# A nanobody interface on the D1-like protein of Ornithodoros turicata

## The covered surface

The nanobody covered a surface of the D1-like protein of Ornithodoros turicata built mainly from loops. A tryptophan on a strand, together with a methionine and loop prolines, offered nonpolar packing, while nearby loops exposed backbone groups for hydrogen bonding. All structures and binding effects described here came from computation, not from experiment.

Target sequence: MFYGVEIFYWSAVLAIVEGQGDDASALKAHGVIPDVISDAPAQTLAVKYSSTAVIMGSKLDLETTSTTPTIELQATDGMFTLVMVDPDAPSRNAPKMKHWRHWLVVNVPANGDIGAGDTITEYNGPSPPAGSGPHRYVFLLYAQSSPVDVDAFKISSNRGQFNLDTITKLQGVSQLKAVNFFIAERSGAQALTGTVGKFHFLPILASLLLCISSSGEA

Starting nanobody sequence: EVQLLESGGGLVQPGGSLRLSCAASGRIFDLDLLAWFRQAPGKERELVSEIFFDTVTYYADSVKGRFTISRDNSKNTLYLQMNSLKPEDTAVYYCNAKDPNSPPGEQYWGQGTLVTVSS

This is the structural model for those sequences.
Amino acid sequence: MFYGVEIFYWSAVLAIVEGQGDDASALKAHGVIPDVISDAPAQTLAVKYSSTAVIMGSKLDLETTSTTPTIELQATDGMFTLVMVDPDAPSRNAPKMKHWRHWLVVNVPANGDIGAGDTITEYNGPSPPAGSGPHRYVFLLYAQSSPVDVDAFKISSNRGQFNLDTITKLQGVSQLKAVNFFIAERSGAQALTGTVGKFHFLPILASLLLCISSSGEA
Amino acid sequence: EVQLLESGGGLVQPGGSLRLSCAASGRIFDLDLLAWFRQAPGKERELVSEIFFDTVTYYADSVKGRFTISRDNSKNTLYLQMNSLKPEDTAVYYCNAKDPNSPPGEQYWGQGTLVTVSS
Repeated sequence: MFYGVEIFYWSAVLAIVEGQGDDASALKAHGVIPDVISDAPAQTLAVKYSSTAVIMGSKLDLETTSTTPTIELQATDGMFTLVMVDPDAPSRNAPKMKHWRHWLVVNVPANGDIGAGDTITEYNGPSPPAGSGPHRYVFLLYAQSSPVDVDAFKISSNRGQFNLDTITKLQGVSQLKAVNFFIAERSGAQALTGTVGKFHFLPILASLLLCISSSGEA
Repeated sequence: EVQLLESGGGLVQPGGSLRLSCAASGRIFDLDLLAWFRQAPGKERELVSEIFFDTVTYYADSVKGRFTISRDNSKNTLYLQMNSLKPEDTAVYYCNAKDPNSPPGEQYWGQGTLVTVSS
């Protein structure tokens, strides 16, 4: 046995043991194993919301996670399937709608450019029901053995009760390569401030525009 | 596109009961995250109760045990049964609905119905 080969082997073994130990502990401590996946993959998926990196098991606020994150891959070739799910819909105690599909992109290139992939389910940020407690938001990255045929890939537009076996049995998808997750929760006691979304004023504005148009004709 | 119309408000004596209804018009019930809010005079609007599909997820502490949220999908209607009413429950009550499959900021509000609890 050559000393140079022995040093390289030692370094590789040490890196594997250290990485897997920390990740597997967090996945088990939060129940992602076995609730979402059966075994820890070798890698943690690098996920970043603007300047905030997802640290496995950390709590992130709903505003930070409201827009699409980026990923960083350490791959040189191949394609990947990225999915984000919530196993805790409507709540962890009664997850009748698990898994809630938040994001699904196939044919993601090795450089990690999600925009170059094929989006099956557009990103929706966490919006857990008020008072439902903390929800886990789990990212899964699968390697593909061949391109996924988007025109042949059919799934419901309904995000609820999504079965992850739909992905793992998909032709062209092979193995889970990486995982990450964060926790988010909606406070049940907060007053309504700045949460005004689309209001029904659009029908009123449309009616006003119609009235203006009718007046113009007169 | 979706319009929500509350009804069932009115004047009631302390200890009385009311049942609020929120009827949806137009496209109905892709909106499976439903809630009641209320706004008392001079106060900010607050969440009273919320239901996700058929699962009640929230009651405000001030109403727990007295109010019951429910939905009837065959009638496209959300309800709030309010029992043992107190003067502090005086507010305009608003129906709120979201499609949980849509972006989280997309939501619909009713016009509100006034509940007055006084002797």

Numbering is sequential along each chain and follows no antibody scheme. Of the binder's three complementarity-determining loops (CDRs), CDR2 initially lay over target Pro90, Met97, Trp100 and Pro129, and CDR3 reached target Asn124 and Arg159. The framework rested against target Leu192. Each variant introduced several binder mutations into the working design, the best obtained up to that point.

## CDR2 and the nonpolar patch

The first variant, with phenylalanine in place of Leu33 and tryptophan in place of Tyr58, was expected to be a far weaker binder than the starting design. Leu33 had grazed target Pro129, and Tyr58 had lain against target Ala130, Gly131 and Gly188. The larger rings may have crowded these loops, but no reliable pose emerged to show it.

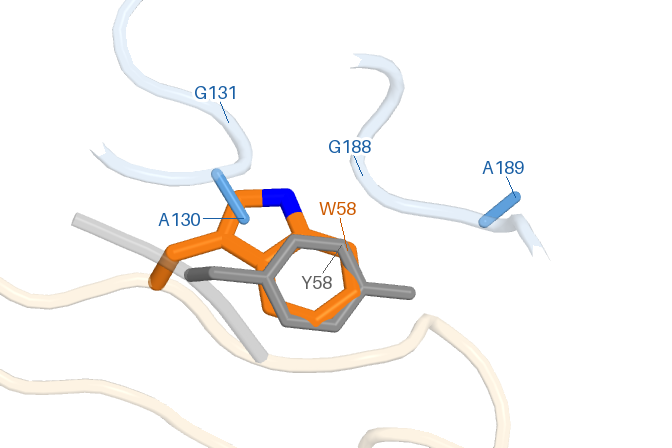
Tryptophan (new, orange) in place of Tyr58 (old, gray), on the earlier pose beside target Ala130, Gly131 and Gly188 (blue). In every panel, a dashed line is a polar contact in that particular model; the discussion ignores those that don't recur across predictions.

Glycine in place of Phe52, with isoleucine in place of both Pro104 and Gly105, also gave a far weaker predicted binder. The complex could not be modelled with confidence. Phe52 had covered target Pro90, Trp100 and Pro129, packing that glycine cannot supply. Pro104 had met target Asn124 and Ser127, however, so the cause could have lain in either loop.

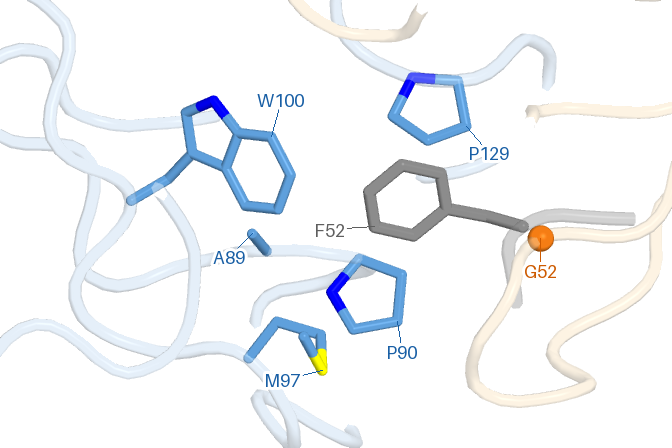
Glycine in place of Phe52, on the earlier pose near target Pro90, Trp100 and Pro129.

With methionine in place of Phe52, leucine in place of Thr55 and tyrosine in place of Asn101, binding was again expected to be much weaker. Thr55 had touched target Pro90, while Asn101 had packed against target Trp100 and hydrogen-bonded to target Asn124 and Arg159. Without a dependable pose, disruption there could not be separated from loss of the Phe52 ring.

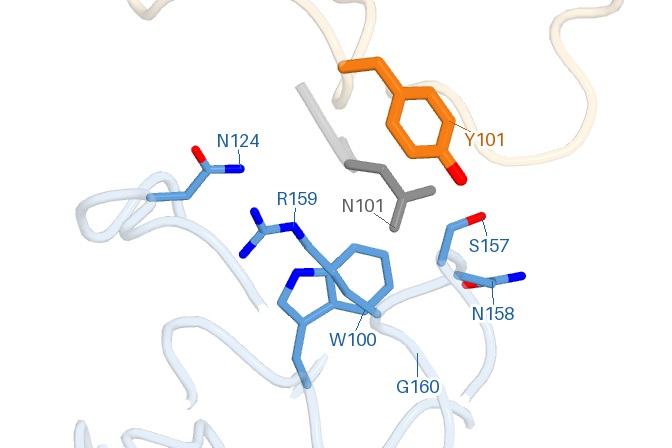
Tyrosine in place of Asn101, on the earlier pose near target Trp100, Asn124 and Arg159.

A variant carrying tyrosine in place of Val56 and asparagine in place of Pro100 was expected to be a stronger binder, and became the working design. Valine had made no lasting contact, whereas Tyr56 packed against target Pro90, Pro129 and Ser132 and hydrogen-bonded to the backbone of target Ala130, Gly131 and Ser132. A ring tipped with a hydroxyl plausibly suited this mixture of prolines and exposed peptide groups.

Binder Asn100 kept the contact with target Trp100 and added backbone hydrogen bonds to target Asn124 and Arg159, perhaps helped by the amide hydrogen that proline lacks. As the pose shifted, binder Asp32, Thr55 and Pro103 reached target Trp100, Lys96 and Glu122, respectively, while binder Thr55 and Thr57 gave up earlier contacts. Neither mutation could be credited alone.

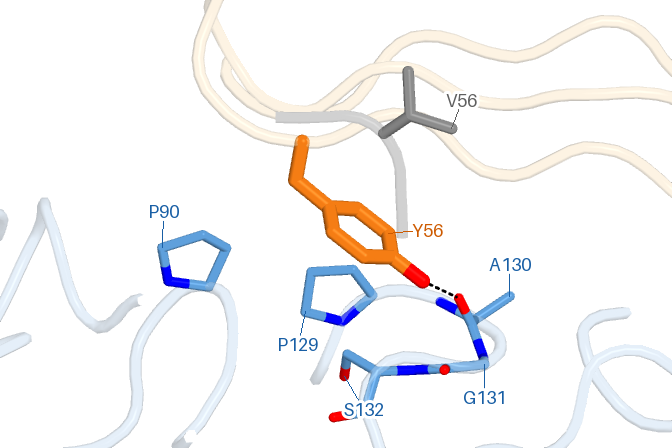
Tyrosine in place of Val56, with target Pro90 and the Pro129 to Ser132 loop.

Tyrosine in place of Phe52, combined with arginine in place of both Tyr56 and Ser102, was predicted to weaken binding greatly relative to the new working design. No trustworthy pose was obtained. Arginine may have fitted the target's prolines less well than Tyr56, although the mutations also involved the packing of Phe52 and the backbone bond from Ser102 to target Asn124.

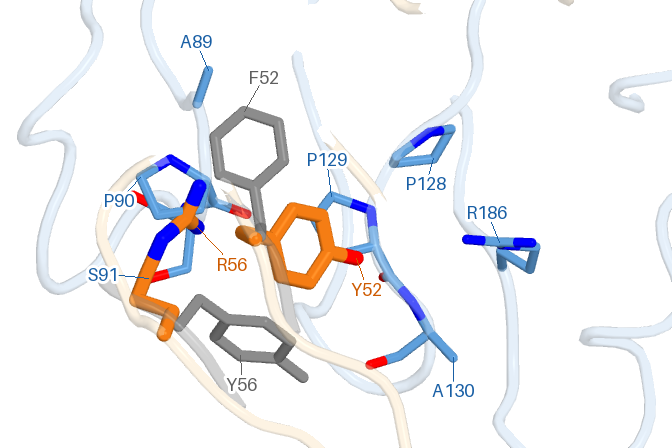
Arginine in place of Tyr56 and tyrosine in place of Phe52, on the earlier pose near target Pro90 and Pro129.

Arginine in place of Tyr56 recurred alongside leucine in place of Pro104, and this variant too was expected to be a far weaker binder. Its placement remained uncertain. Because Pro104 had by then only brushed target Asn124, loss of the tyrosine's packing and hydrogen bonds seemed the likelier cause.

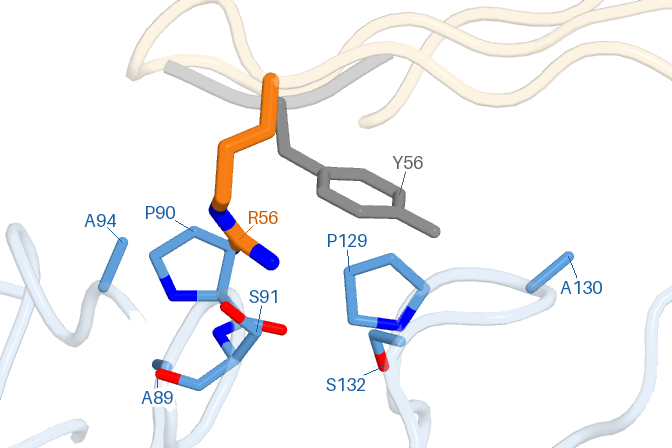
Arginine in place of Tyr56, on the earlier pose near target Pro90, Pro129 and Ser132.

## Around target Trp100 and Pro129

Tryptophan in place of Phe53 and leucine in place of Asn100 left predicted binding about the same, and were not retained. Phe53 had packed against target Met97 and Trp100, but the larger ring only skimmed the methionine. Leu100 kept just the backbone bond to target Asn124, and binder Ser102 and Gly105 lost theirs. The contacts did not explain why these losses were tolerated.

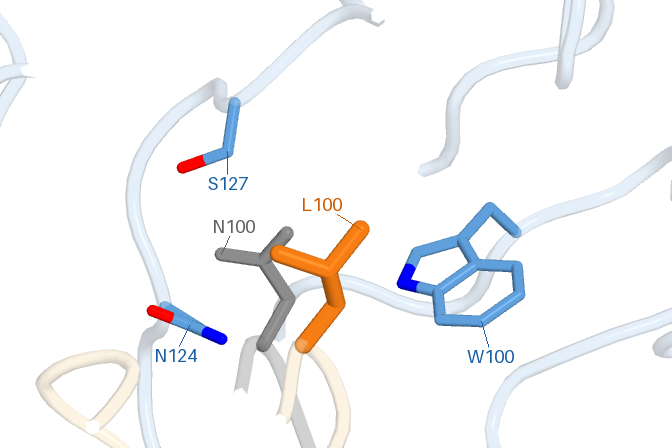
Leucine in place of binder Asn100, with target Trp100, Asn124 and Ser127.

A far weaker binder was expected from aspartate in place of Tyr58, glutamate in place of Gln107 and lysine in place of Tyr108. The variant had no reliable pose. Of the replaced residues, only Tyr58 had steadily touched the target, suggesting that a short, charged side chain was a poor substitute against target Ala130, Gly131 and Gly188.

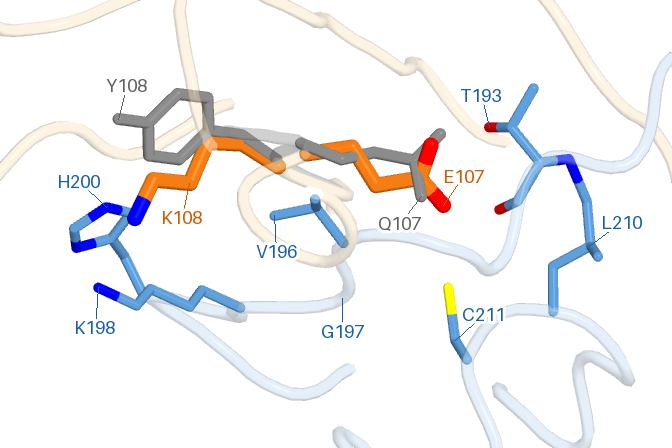
Glutamate in place of Gln107 and lysine in place of Tyr108, on the earlier pose near target Lys198 and His200.

Aspartate in place of Thr55 and lysine in place of Tyr56 sharply reduced predicted binding. Thr55 had rested on target Lys96, yet aspartate formed no salt bridge or other stable contact. The nanobody adopted a different pose, in which Lys56 lay against target Ala29 and His30, near the like charge of target Arg92 and without any of the tyrosine's former contacts.

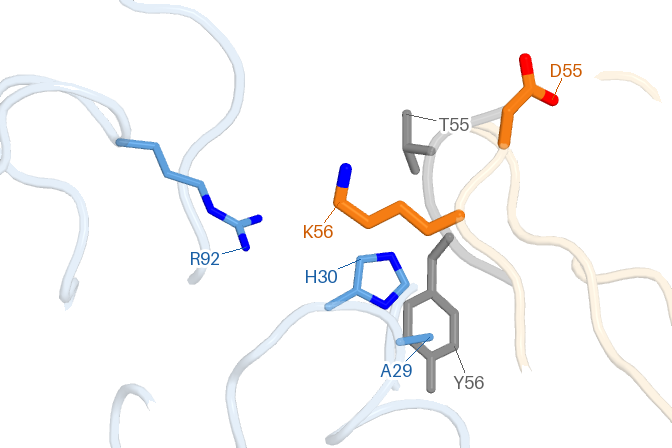
Lysine in place of Tyr56 and aspartate in place of Thr55, in the new pose beside target Ala29, His30 and Arg92.

The variant with isoleucine in place of Leu33 and serine in place of Pro104 was expected to be a weaker binder. Both positions touched the target only lightly before and after. The effect may have been indirect, since the pose shifted, binder Gly105 lost its backbone bond to target Asn124, and framework Trp109 left target Phe199.

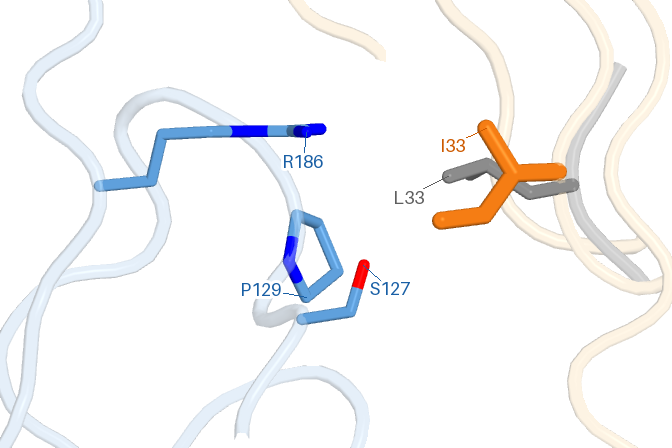
Isoleucine in place of Leu33, with target Ser127, Pro129 and Arg186.

Methionine in place of Leu33, valine in place of Thr55 and leucine in place of Asn100 together yielded a stronger predicted binder, and all were carried forward. Met33 packed against target Pro129, which leucine had scarcely reached, and Val55 added target Pro90 to the existing contact with target Lys96. Leu100 again kept only its backbone bond to target Asn124. In the shifted pose, binder Phe37, Lys98 and Gly105 also lost contacts. Better nonpolar coverage of the prolines may have outweighed these losses, although no mutation was isolated.

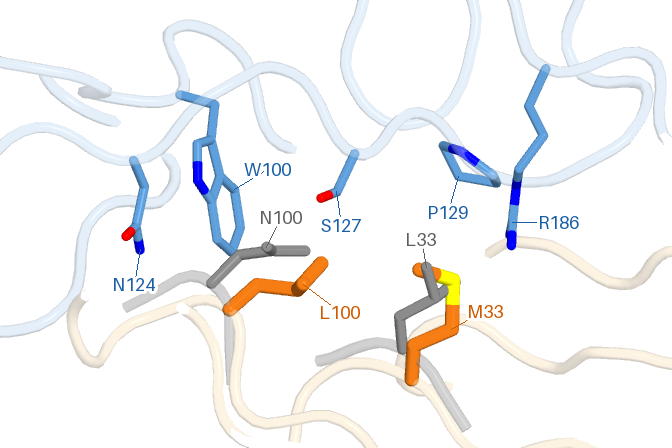
Leucine in place of Asn100 and methionine in place of Leu33, with target Trp100, Asn124 and Pro129.

## Charged contacts and the periphery

With threonine in place of Glu50 and histidine in place of Lys98, the nanobody was expected to bind more weakly. Glu50 had formed a salt bridge with target Arg186 and a hydrogen bond to the backbone of target Ala130, and threonine made neither. His98 grazed target Ser127 in a shifted pose. Removing the lysine's positive charge from beside target Arg186 apparently did not compensate.

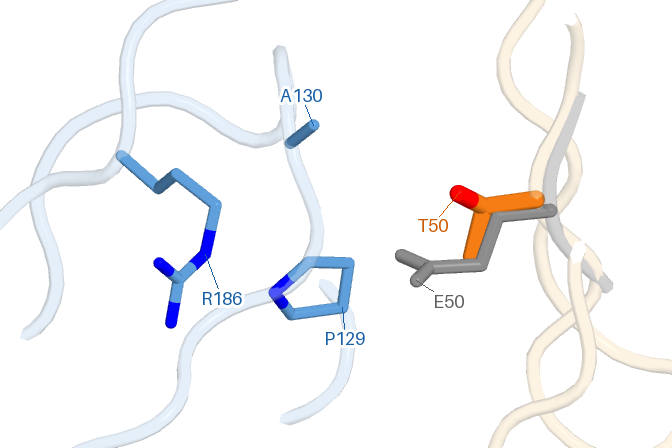
Threonine in place of Glu50, with target Pro129, Ala130 and Arg186.

Predicted binding was essentially unchanged by alanine in place of Gly105 and asparagine in place of Gln107, so the working design stood. Position 105 still only brushed target Asn124 and position 107 still had no steady partner, consistent with a peripheral role for both.

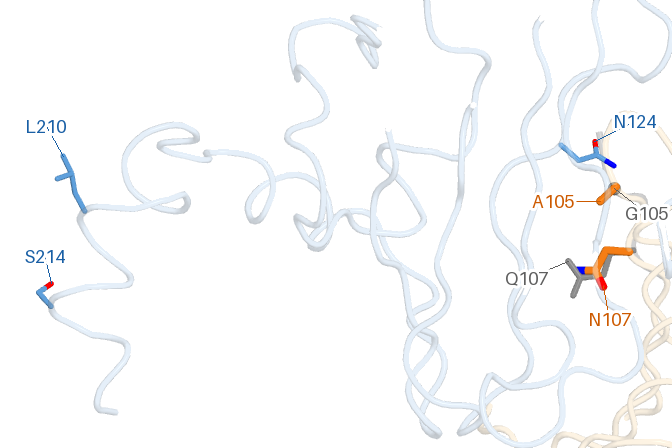
Asparagine in place of Gln107 and alanine in place of Gly105, with target Asn124, Leu210 and Ser214.

Phenylalanine in place of Asp32 and lysine in place of Pro103 produced a binder of similar expected strength, which was not adopted. The original residues had touched target Trp100 and Glu122, respectively, and neither replacement held a contact, despite the opposite charges of lysine and glutamate. A shift in pose brought binder Leu100 onto target Trp100 and binder Pro104 onto target Asn124, possibly offsetting the losses.

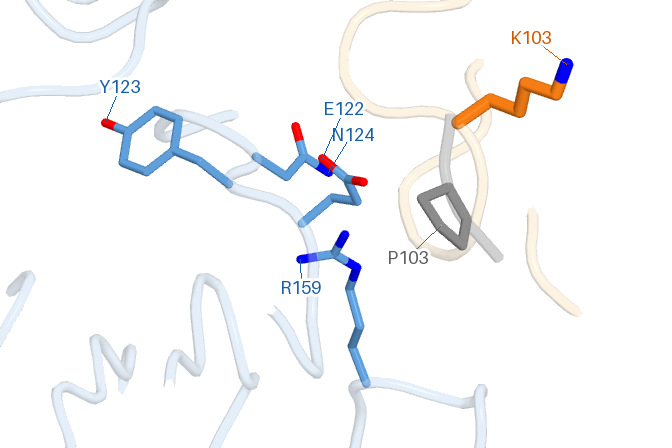
Lysine in place of Pro103, with target Glu122, Tyr123 and Asn124.

The variant bearing asparagine in place of Asp32 and methionine in place of Leu34 was expected to be a stronger binder, and became the working design. Local contacts did not explain this: Asn32 touched target Trp100 less than aspartate had, and position 34 remained without a steady contact. Elsewhere, binder Phe37 regained target Leu192, binder Leu100 packed against target Trp100, and binder Asn101 hydrogen-bonded to target Asn158. The CDR1 mutations may therefore have acted by adjusting neighbouring parts of the nanobody.

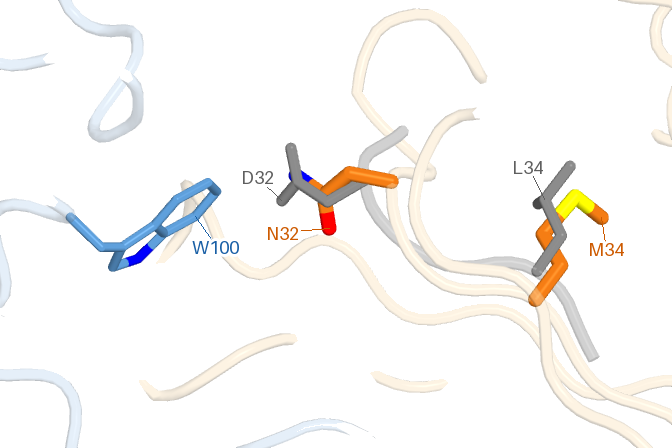
Asparagine in place of Asp32 and methionine in place of Leu34, with target Trp100.

## The target loops facing CDR2 and CDR3

Tyrosine in place of Glu50 and phenylalanine in place of Tyr56 were expected to make a far weaker binder. Tyr50 packed against target Pro129 but lacked the glutamate's salt bridge and hydrogen bond. Phe56, having no hydroxyl, made no hydrogen bonds to the target loop and kept only target Pro90. The pose shifted, and binder Tyr58 left target Ala130. Aromatic packing apparently could not replace the polar contacts, although each mutation's share remained unknown.

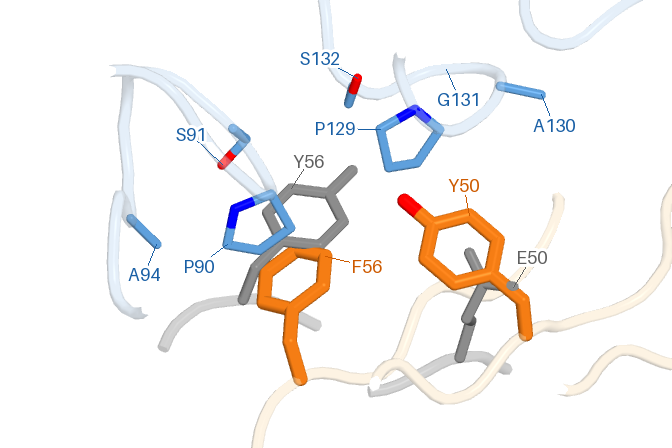
Phenylalanine in place of Tyr56 and tyrosine in place of Glu50, with target Pro90, Pro129 and Ala130.

Much weaker binding was also predicted for proline in place of Leu100 with aspartate in place of Asn101. Proline still met target Trp100 but lost the packing against target Ser127 and the backbone bond to target Asn124. Asp101 kept its bonds to target Arg159 but lost target Asn158, and binder Pro103 left target Glu122 as the pose moved. Proline's missing amide hydrogen and the new charge may both have contributed.

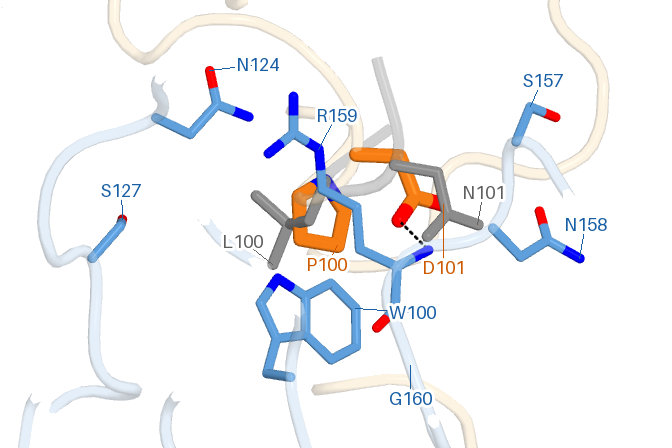
Aspartate in place of Asn101 and proline in place of Leu100, with target Trp100, Asn124, Asn158 and Arg159.

A variant with tyrosine in place of Phe53 and alanine in place of Pro103 was expected to bind about as well as the working design, which was kept. Tyr53 preserved the packing against target Met97 and Trp100, and Ala103 still met target Glu122, suggesting that both replacements could fill the same roles.

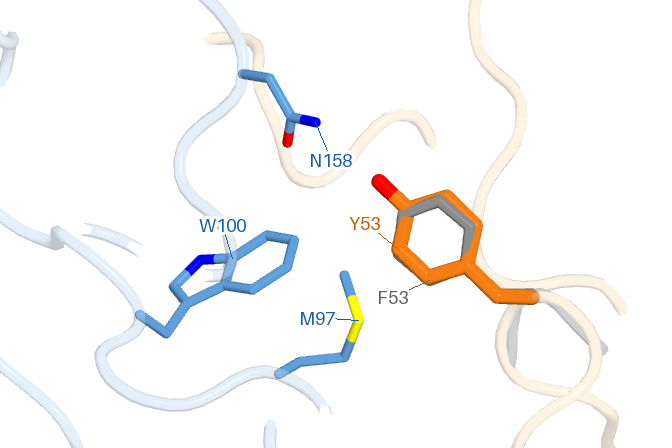
Tyrosine in place of Phe53, in the new pose beside target Met97, Trp100 and Asn158.

## The interface as a whole

The best design overall differed from the start by Asn32, Met33, Met34, Val55, Tyr56 and Leu100. It was expected to be a far stronger binder, and its interface was modelled with confidence.

Final nanobody sequence: EVQLLESGGGLVQPGGSLRLSCAASGRIFDLNMMAWFRQAPGKERELVSEIFFDVYTYYADSVKGRFTISRDNSKNTLYLQMNSLKPEDTAVYYCNAKDLNSPPGEQYWGQGTLVTVSS

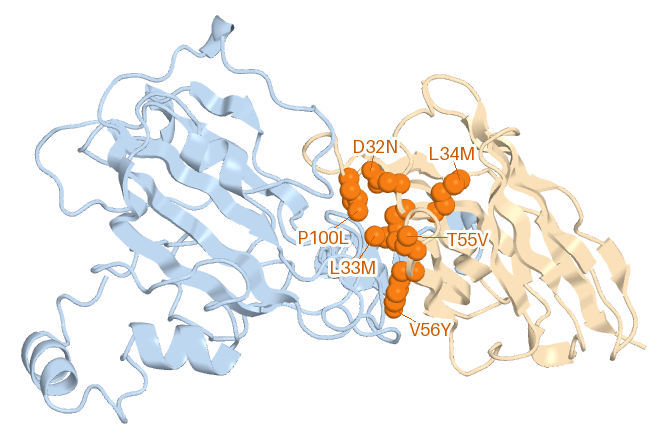
The final complex, with the target pale blue, the binder pale orange and the mutated side chains as orange spheres.

The predictions favored a binder that covered the target's nonpolar patch while hydrogen-bonding to the adjacent loops, although every preference was inferred from combined mutations. Aromatic residues in CDR2 carried much of the interface: phenylalanine at 52, phenylalanine or tyrosine at 53, and tyrosine at 56 and 58. Tyr56 supplied both proline packing and bonds to the target backbone. Methionine at binder position 33 and valine at 55 extended the coverage of target Pro129 and Pro90, while glutamate at 50 paired with target Arg186.

In CDR3, the predictions favored a residue with a free backbone amide at 100, such as leucine, and asparagine at 101, facing target Asn124, Asn158 and Arg159. Binder Asn32 and Met34 were favored as a pair, probably indirectly, and positions 103, 105 and 107 tolerated some change. The mutations to avoid, on this computed evidence, were those that replaced Phe52 or Glu50, put a charge at 56 or 58, removed the hydroxyl of Tyr56, or returned proline to position 100.